Tuning an antibody Fv against a Eubacteriales restriction endonuclease

The target was a restriction endonuclease from unclassified Eubacteriales, or possibly one domain of it. The site spanned helices and loops, combining aromatic side chains with a mix of acidic and basic ones.

Target sequence: MDGREFERFCAMLLQKNGFTKVQLTQASGDQGVDILAEKGGVQYAIQCKCYSSDLGNTPVQEVNAGRMIYGRHVGVVMTNRYFTRGAKEAAAQTNVLLWDRDTMKDFMRNI

Starting Fv: VH: QVQLQHSGGGLEQPGGSLRISCAASGFTLDSGYMSWVRQAPGKGLQWVSTISLRLNVIHYADSVRGRFTVSRDTSKNMVYLQMNSLRVEDTALYYCVKDERGLLFWGQGTLVTVSS VL: DIQMTQSPATLSVSPGETVTLSCRASQSIFYNLAWYRHKAGQAPMILVSGAVNRASGAPARFSGSGYGTEFTLTITSLQSEDFAVYYCLQDLSAKLTFGQGTKVEVK

In silico complex, binder last:
């Protein structure tokens, strides 16, 4: 299955929820970032993970590095699953937000 | 440990009204999603409505929109389905369903019968 | 809305057989699919969540597979309690949609 399919779906959700300048990066997972977006003056670097199991801390570390490379204010891991305690602890020590399955379903309300 | 207890239900005439309830225990109704799902005699499962408990946003199936209303009482940990302008085709076993982190917990169901 | 289509509608089999049930979504739902067994007079029992994750409490003979638009539930060594109706549902959106069901009945 094309990994870009989930990333395009996430980009569409962001557009429907008031994010602007929504752009897919040149290659999936480039520098740990799949989507660049803005909302309310805040610049986001977003990694999308479509997994069959919960996410650990690795995507958090990847997107944090990627947000710095792309010069963004906040990193995000966006997923169809949930985050482990380790992922939540890693995010709490960085400028990374965790958008899990429930967050994605909430974004779906505007579609 | 999530448990869902139904109450209400019974026999009503077409055009009538009925309220059914679902009491939750083992969690508070402040996050996740609660749905009503029904099964008419001899038919499959049919989605009726969903409330986002964090956002208090409610979605309805086309067949019930404008006739059914979902509400909740957080202090009693209850979700209600107010069914107005009942039709014979609303006859079904009604389940409340709690989405807790992607696991759907089902109540035992309550029967609503609409006939003249 | 996302439509779910199950096949076959009815499956006549003997105890001990291995069966495979199919579910198709009208658009990609990624891994956001669940399988339920529904016996008359009982609440539906979850078997698989996230398309591939056997639920706690579900017998080991149940397994799910698939991604995107095509999904299967496999039951190995079918037991007497497995003669029931099976539903798939998508939970990508808050508007849950169900397949029409597959009835598994004794031959």
């Amino acid at each position: 299955m094309d990994g870009r399919e989930f990333e395009r779906f996430c980009a569409m959700l962001l557009q429907k929820n008031g994010f602007t300048k929504v752009q897919l990066t040149q290659a999936s997972g480039d520098q740990g970032v799949d989507i660049l977006a803005e909302k309310g003056g805040v610049q986001y670097a977003i990694q999308c993970k479509c997994y069959s199991s919960d996410l650990g801390n690795t995507p958090v570390q990847e997107v944090n590095a990627g947000r710095m490379i792309y010069g963004r204010h906040v990193g995000v891991v966006m997923t169809n699953r949930y985050f482990t305690r380790g992922a939540k602890e890693a995010a709490a020590q960085t400028n990374v937000l965790l958008w899990d399955r429930d967050t994605m379903k909430d974004f779906m309300r505007n579609i | 440990q999530v448990q869902l207890q139904h109450s209400g239900g019974g026999l009503e005439q077409p055009g009538g009204s009925l309220r059914i309830s679902c009491a939750a225990s083992g969690f508070t109704l402040d996050s996740g999603y609660m749905s009503w799902v029904r099964q008419a005699p001899g038919k499959g499962l049919q989605w009726v409505s969903t409330i986002s408990l964090r956002l208090n946003v409610i979605h309805y199936a086309d067949s019930v929109r404008g006739r059914f209303t979902v509400s909740r009482d957080t202090s009693k940990n209850m979700v209600y389905l107010q069914m107005n302008s009942l039709r014979v085709e609303d006859t079904a076993l009604y389940y409340c369903v709690k989405d807790e982190r992607g696991l759907l917990f089902w109540g035992q169901g309550t029967l609503v019968t609409v006939s003249s | 809305d996302i439509q779910m289509t199950q096949s076959p509608a009815t499956l006549s089999v003997s105890p001990g057989e291995t069966v495979t049930l199919s579910c198709r979504a009208s658009q990609s739902i990624f891994y956001n699919l669940a399988w339920y067994r529904h016996k008359a007079g009982q609440a539906p029992m979850i078997l698989v969540s996230g398309a591939v994750n056997r639920a706690s409490g579900a017998p080991a003979r149940f397994s799910g597979s698939g991604y995107g638009t095509e999904f299967t539930l496999t039951i190995t060594s079918l037991q007497s309690e497995d003669f029931a109706v099976y539903y798939c549902l998508q939970d990508l959106s808050a508007k849950l949609t169900f397949g029409q069901g597959t009835k598994v009945e004794v031959k």

Everything said here about binding comes from computed structures and outcomes, with nothing measured. Binder residues are labelled heavy or light, and numbering runs sequentially along each chain. Each step was made on the best design so far, called the baseline.

Step 1 put glycine in place of light Val52, a CDR-L2 residue that only grazed target Ser52. The binder bearing it was predicted to underperform the baseline and was dropped. Glycine made no steady contact, and light Tyr67 came off target Cys50, although light Asp91 drew closer to target Arg101. The valine may have helped hold the loop in shape, something the more flexible glycine would do poorly.

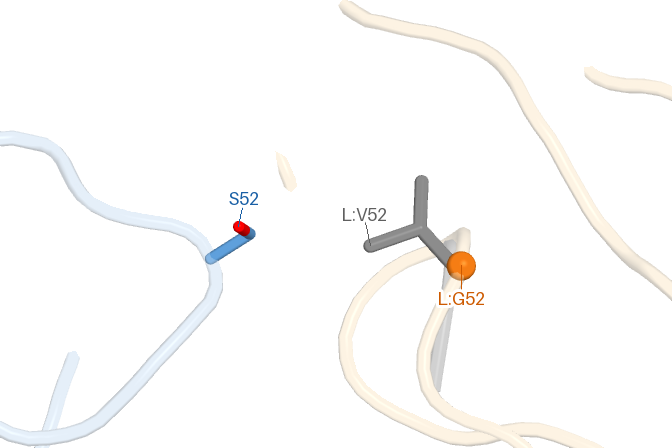
Glycine in place of light Val52 beside target Ser52, with the old side chain gray, the new residue orange and the target blue. In every panel, a dashed line is a polar contact in that particular model; the description keeps to bonds found in a majority of the models.

Step 2 put lysine in place of heavy His59, which rested on target Arg109, and phenylalanine in place of light Tyr31, which lay against target Cys50, Tyr51 and Ser52. The variant was modelled as neither a stronger nor a weaker binder, so the baseline stayed. The lysine only brushed target Arg109 and Ile111, while the phenylalanine kept the tyrosine's packing. That suggested the ring mattered more than the hydroxyl at light 31, though neither replacement was tested alone.

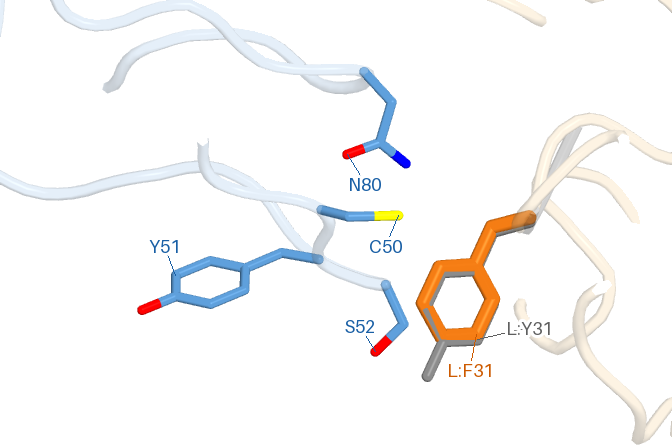
Phenylalanine in place of light Tyr31, with target Cys50, Tyr51, Ser52 and Asn80.

Step 3 put glutamine in place of heavy Asp99, which formed salt bridges from CDR-H3 to target Arg101 and Lys105. Of the two designs, the better predicted binder was the baseline, by a wide margin. Glutamine hydrogen-bonded to target Lys105, but both salt bridges were gone. A neutral amide was probably a poor substitute for a carboxylate beside two positive charges.

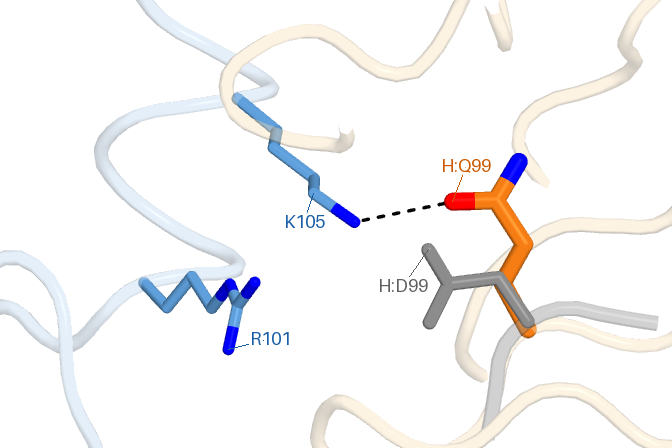
Glutamine in place of heavy Asp99, with target Arg101 and Lys105.

Step 4 put proline in place of heavy Tyr33 and arginine in place of heavy Ser52. The CDR-H1 tyrosine had packed against target Asp102 and Lys105 and hydrogen-bonded to target Asp106 and the Asp102 backbone, while the CDR-H2 serine hardly reached target Asp106. With this pair, affinity was expected to decrease, and it was set aside. The arginine lay against target Lys105, but proline made no steady contact, and heavy Asp99 lost its bridge to that lysine. Losing the ring was a plausible cause, though the arginine could have contributed.

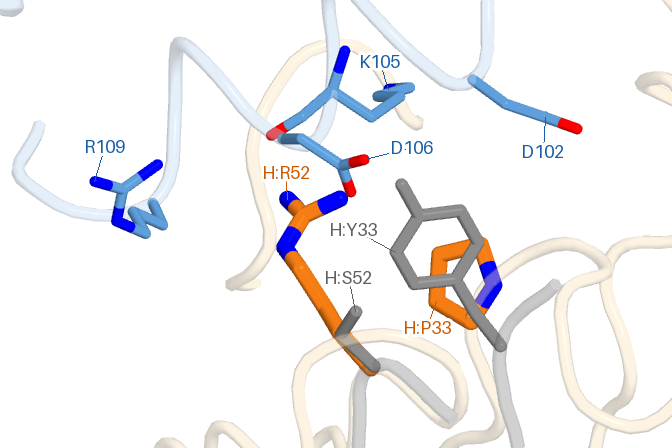
Proline in place of heavy Tyr33 and arginine in place of heavy Ser52, with target Asp102, Lys105, Asp106 and Arg109.

Step 5 put phenylalanine in place of heavy Leu104, a CDR-H3 residue with no lasting target contact. Predicted binding improved over the baseline, and the replacement was carried forward. The new ring only skimmed target Arg101, so direct contacts did not explain the gain. It may have steadied the loop or the packing between the heavy and light domains.

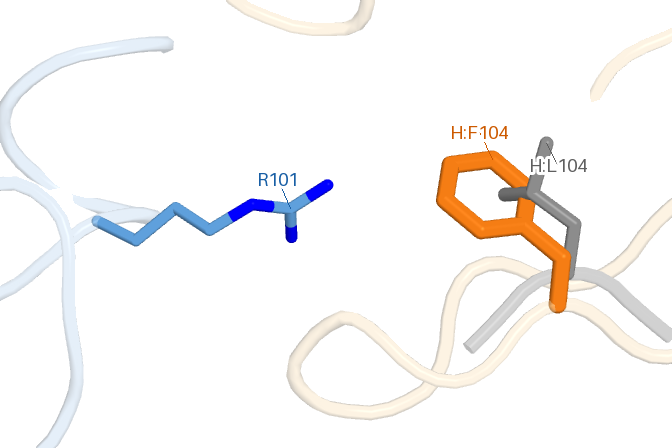
Phenylalanine in place of heavy Leu104, with target Arg101.

Step 6 put leucine in place of light Phe30, whose ring reached from CDR-L1 to target Glu5, Phe6, Phe9 and Cys50. Given this replacement, the variant was expected to fall far short of the baseline in binding, and phenylalanine stayed. Leucine reached only the two target phenylalanines, light Tyr31 left target Ser52, and backbone hydrogen bonds from light Asp91 and Ser93 to target Lys105 disappeared. The patch seemed to need a broad, flat ring as well as hydrophobicity.

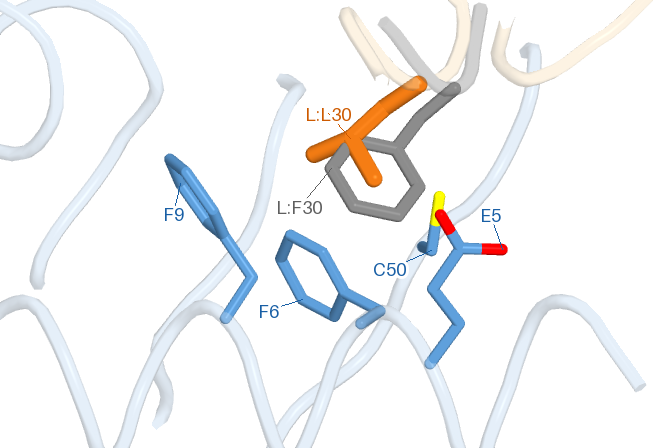
Leucine in place of light Phe30, with target Glu5, Phe6, Phe9 and Cys50.

Step 7 put tryptophan in place of light Asp91 and tyrosine in place of light Leu92, both in CDR-L3. The aspartate had a salt bridge to target Arg101 and a backbone hydrogen bond to target Lys105, and the leucine sat against target Phe9. The binder bearing both was predicted to underperform the baseline badly and was discarded. It could not be placed reliably on the target, so there were no new contacts to read. Lost charge pairing and crowding by two larger rings were both possible causes.

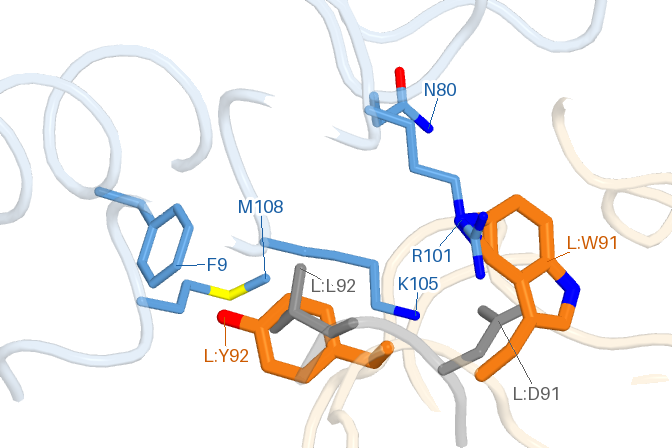
Tryptophan in place of light Asp91 and tyrosine in place of light Leu92, with target Phe9, Asn80, Arg101, Lys105 and Met108.

Step 8 put alanine in place of heavy Gly102, which lightly touched target Tyr82 and Arg101, and histidine in place of light Ser93, whose backbone hydrogen-bonded to target Lys105. The variant was computed to be the stronger binder and became the baseline. Alanine packed against target Arg101. Histidine lay on target Met108 and hydrogen-bonded to the backbone of that residue and of target Ile111, while light Leu92 also gained contact with the methionine. Both replacements appeared to fill unused space, so neither could claim the credit alone.

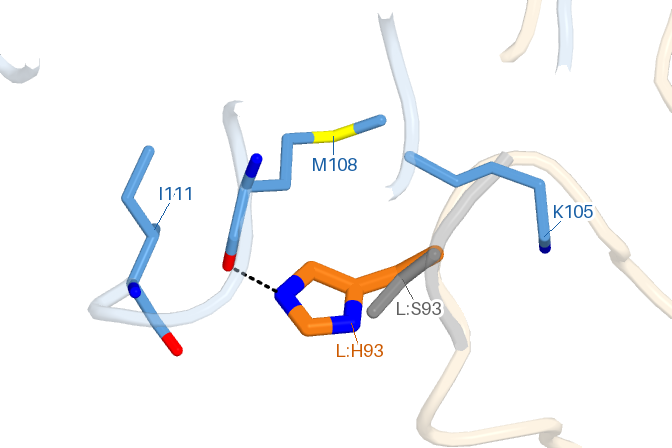
Histidine in place of light Ser93, with target Lys105, Met108 and Ile111.

Step 9 put phenylalanine in place of heavy Tyr33, which still had its packing and hydrogen bonds around target Asp102, Lys105 and Asp106. Neither design emerged as the better predicted binder, and tyrosine was retained. Phenylalanine gave up the hydrogen bonds but lay against all three residues, and heavy Asp99 gained a bridge to target Lys105 that the baseline by then lacked. The ring probably supplied most of this position's value.

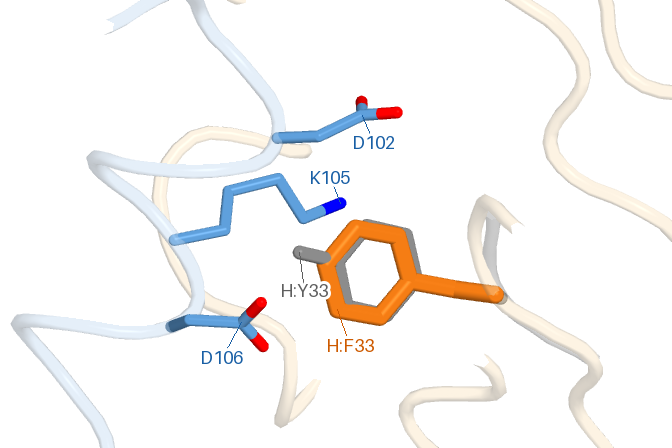
Phenylalanine in place of heavy Tyr33, with target Asp102, Lys105 and Asp106.

Step 10 put phenylalanine in place of heavy Leu55, which leaned from CDR-H2 onto target Asp106. Affinity was expected to stay put, and the baseline was unchanged. The ring touched the same aspartate, which lost its hydrogen bond from heavy Tyr33 and its salt bridge from heavy Arg54. Extra bulk apparently offered no net benefit against this charged surface.

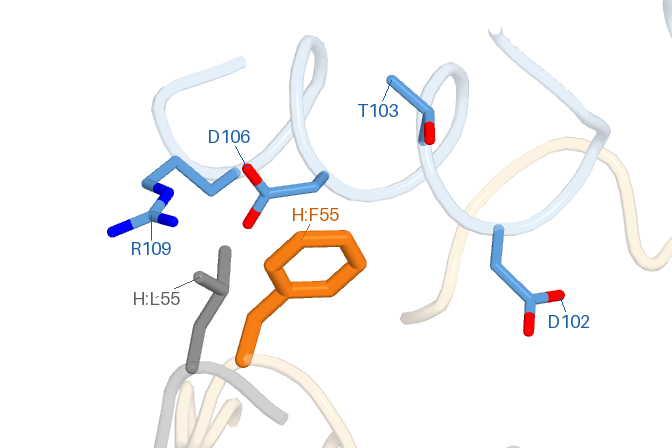
Phenylalanine in place of heavy Leu55, with target Asp102, Thr103, Asp106 and Arg109.

Step 11 put tyrosine in place of heavy Arg54, the salt-bridge partner of target Asp106. Modelled binding held steady, so arginine stayed. The tyrosine engaged target Asp102 instead, through packing and a hydrogen bond. Either the new contacts repaid the lost bridge, or that bridge had been worth little.

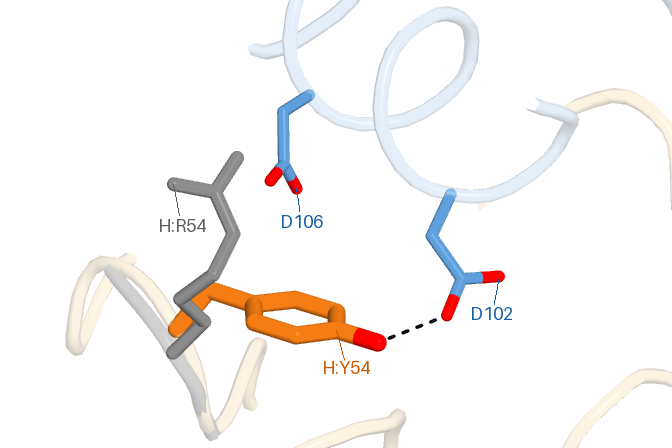
Tyrosine in place of heavy Arg54, with target Asp102 and Asp106.

Step 12 put leucine in place of heavy Asp99, which in this baseline bridged to target Arg101. The variant was expected to bind far less well than the baseline and was rejected. No dependable binding arrangement emerged. Leucine resembles aspartate in shape but has no charge, so this result, together with the glutamine one, pointed to a need for negative charge here.

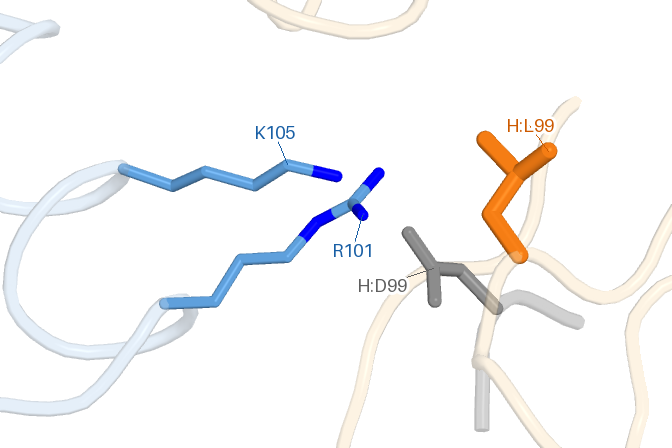
Leucine in place of heavy Asp99, with target Arg101 and Lys105.

Step 13 put glutamine in place of light Asn32, a CDR-L1 residue just within reach of target Asn80 and Arg101. The binder bearing it outperformed the baseline in the predictions and took its place. Glutamine packed against target Asn80 and hydrogen-bonded to both its side chain and its backbone. Light Tyr31 and Tyr67 also picked up target Met1, with Tyr67 leaving target Asp2. The extra methylene likely brought the same amide group into bonding range.

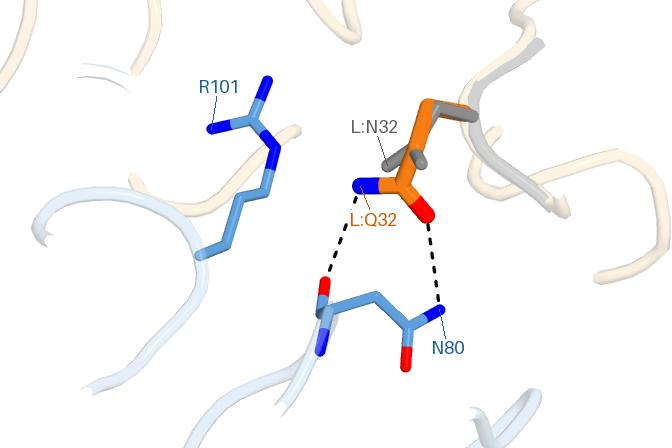
Glutamine in place of light Asn32, with target Asn80 and Arg101.

Step 14 put glutamate in place of heavy Arg101 and proline in place of light Phe30. The arginine had bridged to target Asp54 and rested on target Tyr82, close to the like charge of target Lys88, while the phenylalanine covered target Glu5, Phe6, Phe9 and Cys50. The variant was modelled as much the weaker binder and was not kept. Glutamate held on to target Tyr82 but lost the bridge, proline touched only target Phe6, and heavy Ala102 came off target Arg101. Any relief from charge repulsion seemed to be outweighed. The lost ring fitted the earlier leucine result, but the glutamate's share remained unknown.

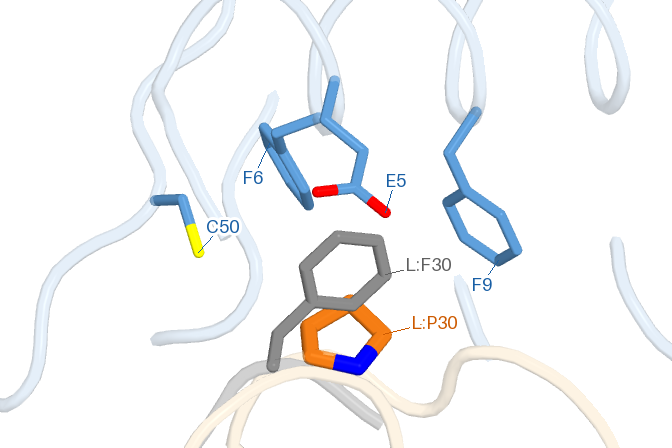
Proline in place of light Phe30, with target Glu5, Phe6, Phe9 and Cys50.

Step 15 started from those same contacts, with lysine in place of heavy Arg101 and tyrosine in place of light Phe30. Of the variant and the baseline, neither was predicted to bind better, so the baseline stood. Lysine stayed on target Tyr82 and near Lys88 without bridging to target Asp54. Tyrosine covered target Phe6, Phe9 and Cys50 but not Glu5. Keeping an aromatic ring probably preserved the important packing, and the bridge looked dispensable in this pairing.

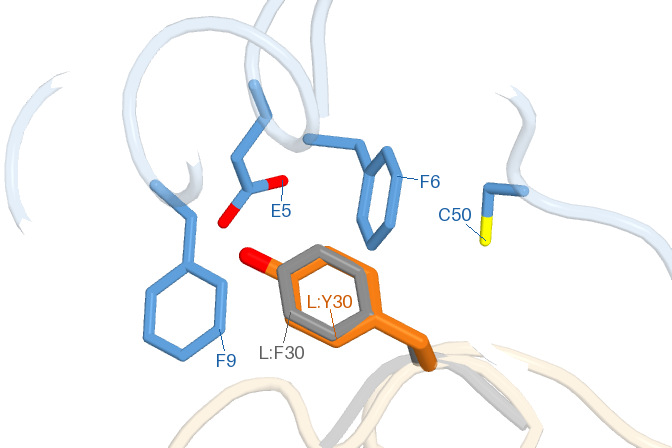
Tyrosine in place of light Phe30, with target Glu5, Phe6, Phe9 and Cys50.

Step 16 put isoleucine in place of light Asp91, which still bridged to target Arg101 and bonded through its backbone to target Lys105. Given this replacement, the variant was expected to fall short of the baseline in binding, and aspartate stayed. Isoleucine offered only a backbone hydrogen bond to target Arg101, and light Gln32 traded its bond to the target Asn80 side chain for one to that arginine. Heavy Asp99 regained its bridge to target Lys105, apparently without making up for the missing carboxylate.

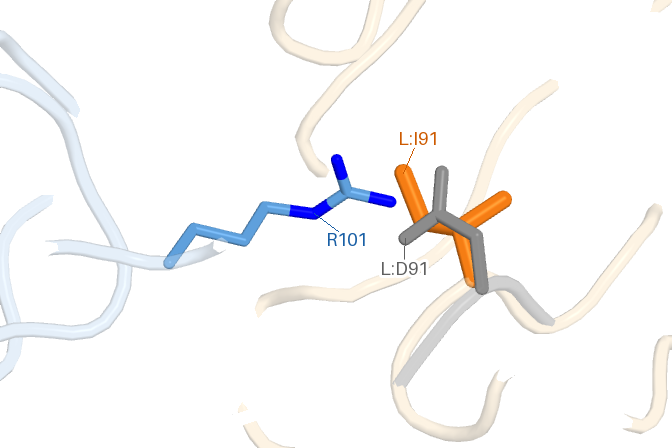
Isoleucine in place of light Asp91, with target Arg101.

The best design overall was the one from step 13, carrying heavy Ala102 and Phe104 with light Gln32 and His93. It was predicted to bind far better than the starting Fv, and its interface was modelled with confidence.

Final Fv: VH: QVQLQHSGGGLEQPGGSLRISCAASGFTLDSGYMSWVRQAPGKGLQWVSTISLRLNVIHYADSVRGRFTVSRDTSKNMVYLQMNSLRVEDTALYYCVKDERALFFWGQGTLVTVSS VL: DIQMTQSPATLSVSPGETVTLSCRASQSIFYQLAWYRHKAGQAPMILVSGAVNRASGAPARFSGSGYGTEFTLTITSLQSEDFAVYYCLQDLHAKLTFGQGTKVEVK

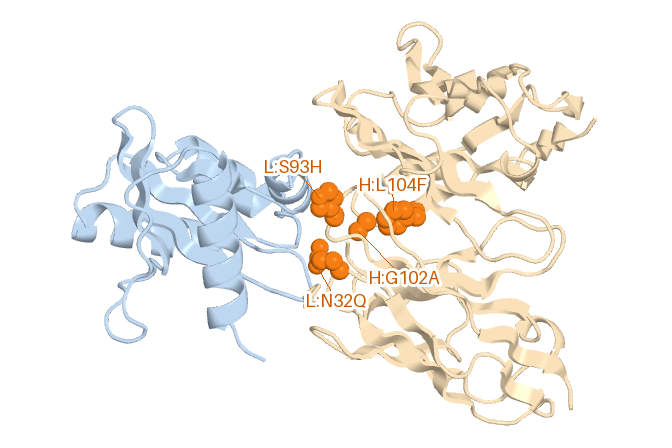
The whole final complex, with the target pale blue, the binder pale orange and the side chains that differ from the start as orange spheres.

Against this target, the predictions favored acidic side chains at heavy 99 and light 91, both facing target Arg101, and an aromatic ring at light 30 over target Phe6, Phe9 and Cys50. Around those anchors they favored modest growth: glutamine at light 32 to reach target Asn80, phenylalanine at heavy 104, and alanine at heavy 102 paired with histidine at light 93 to meet target Arg101 and Met108. Either tyrosine or phenylalanine served at heavy 33 and light 31, and aromatic replacements at heavy 54 and 55 made little difference.

The changes to avoid, going by the predictions, were neutralizing either anchoring aspartate, removing the aromatic ring at light 30, and putting glycine at light 52. Prolines at heavy 33 or light 30 and bulky rings at light 91 and 92 were also disfavored, though those were seen only in paired replacements.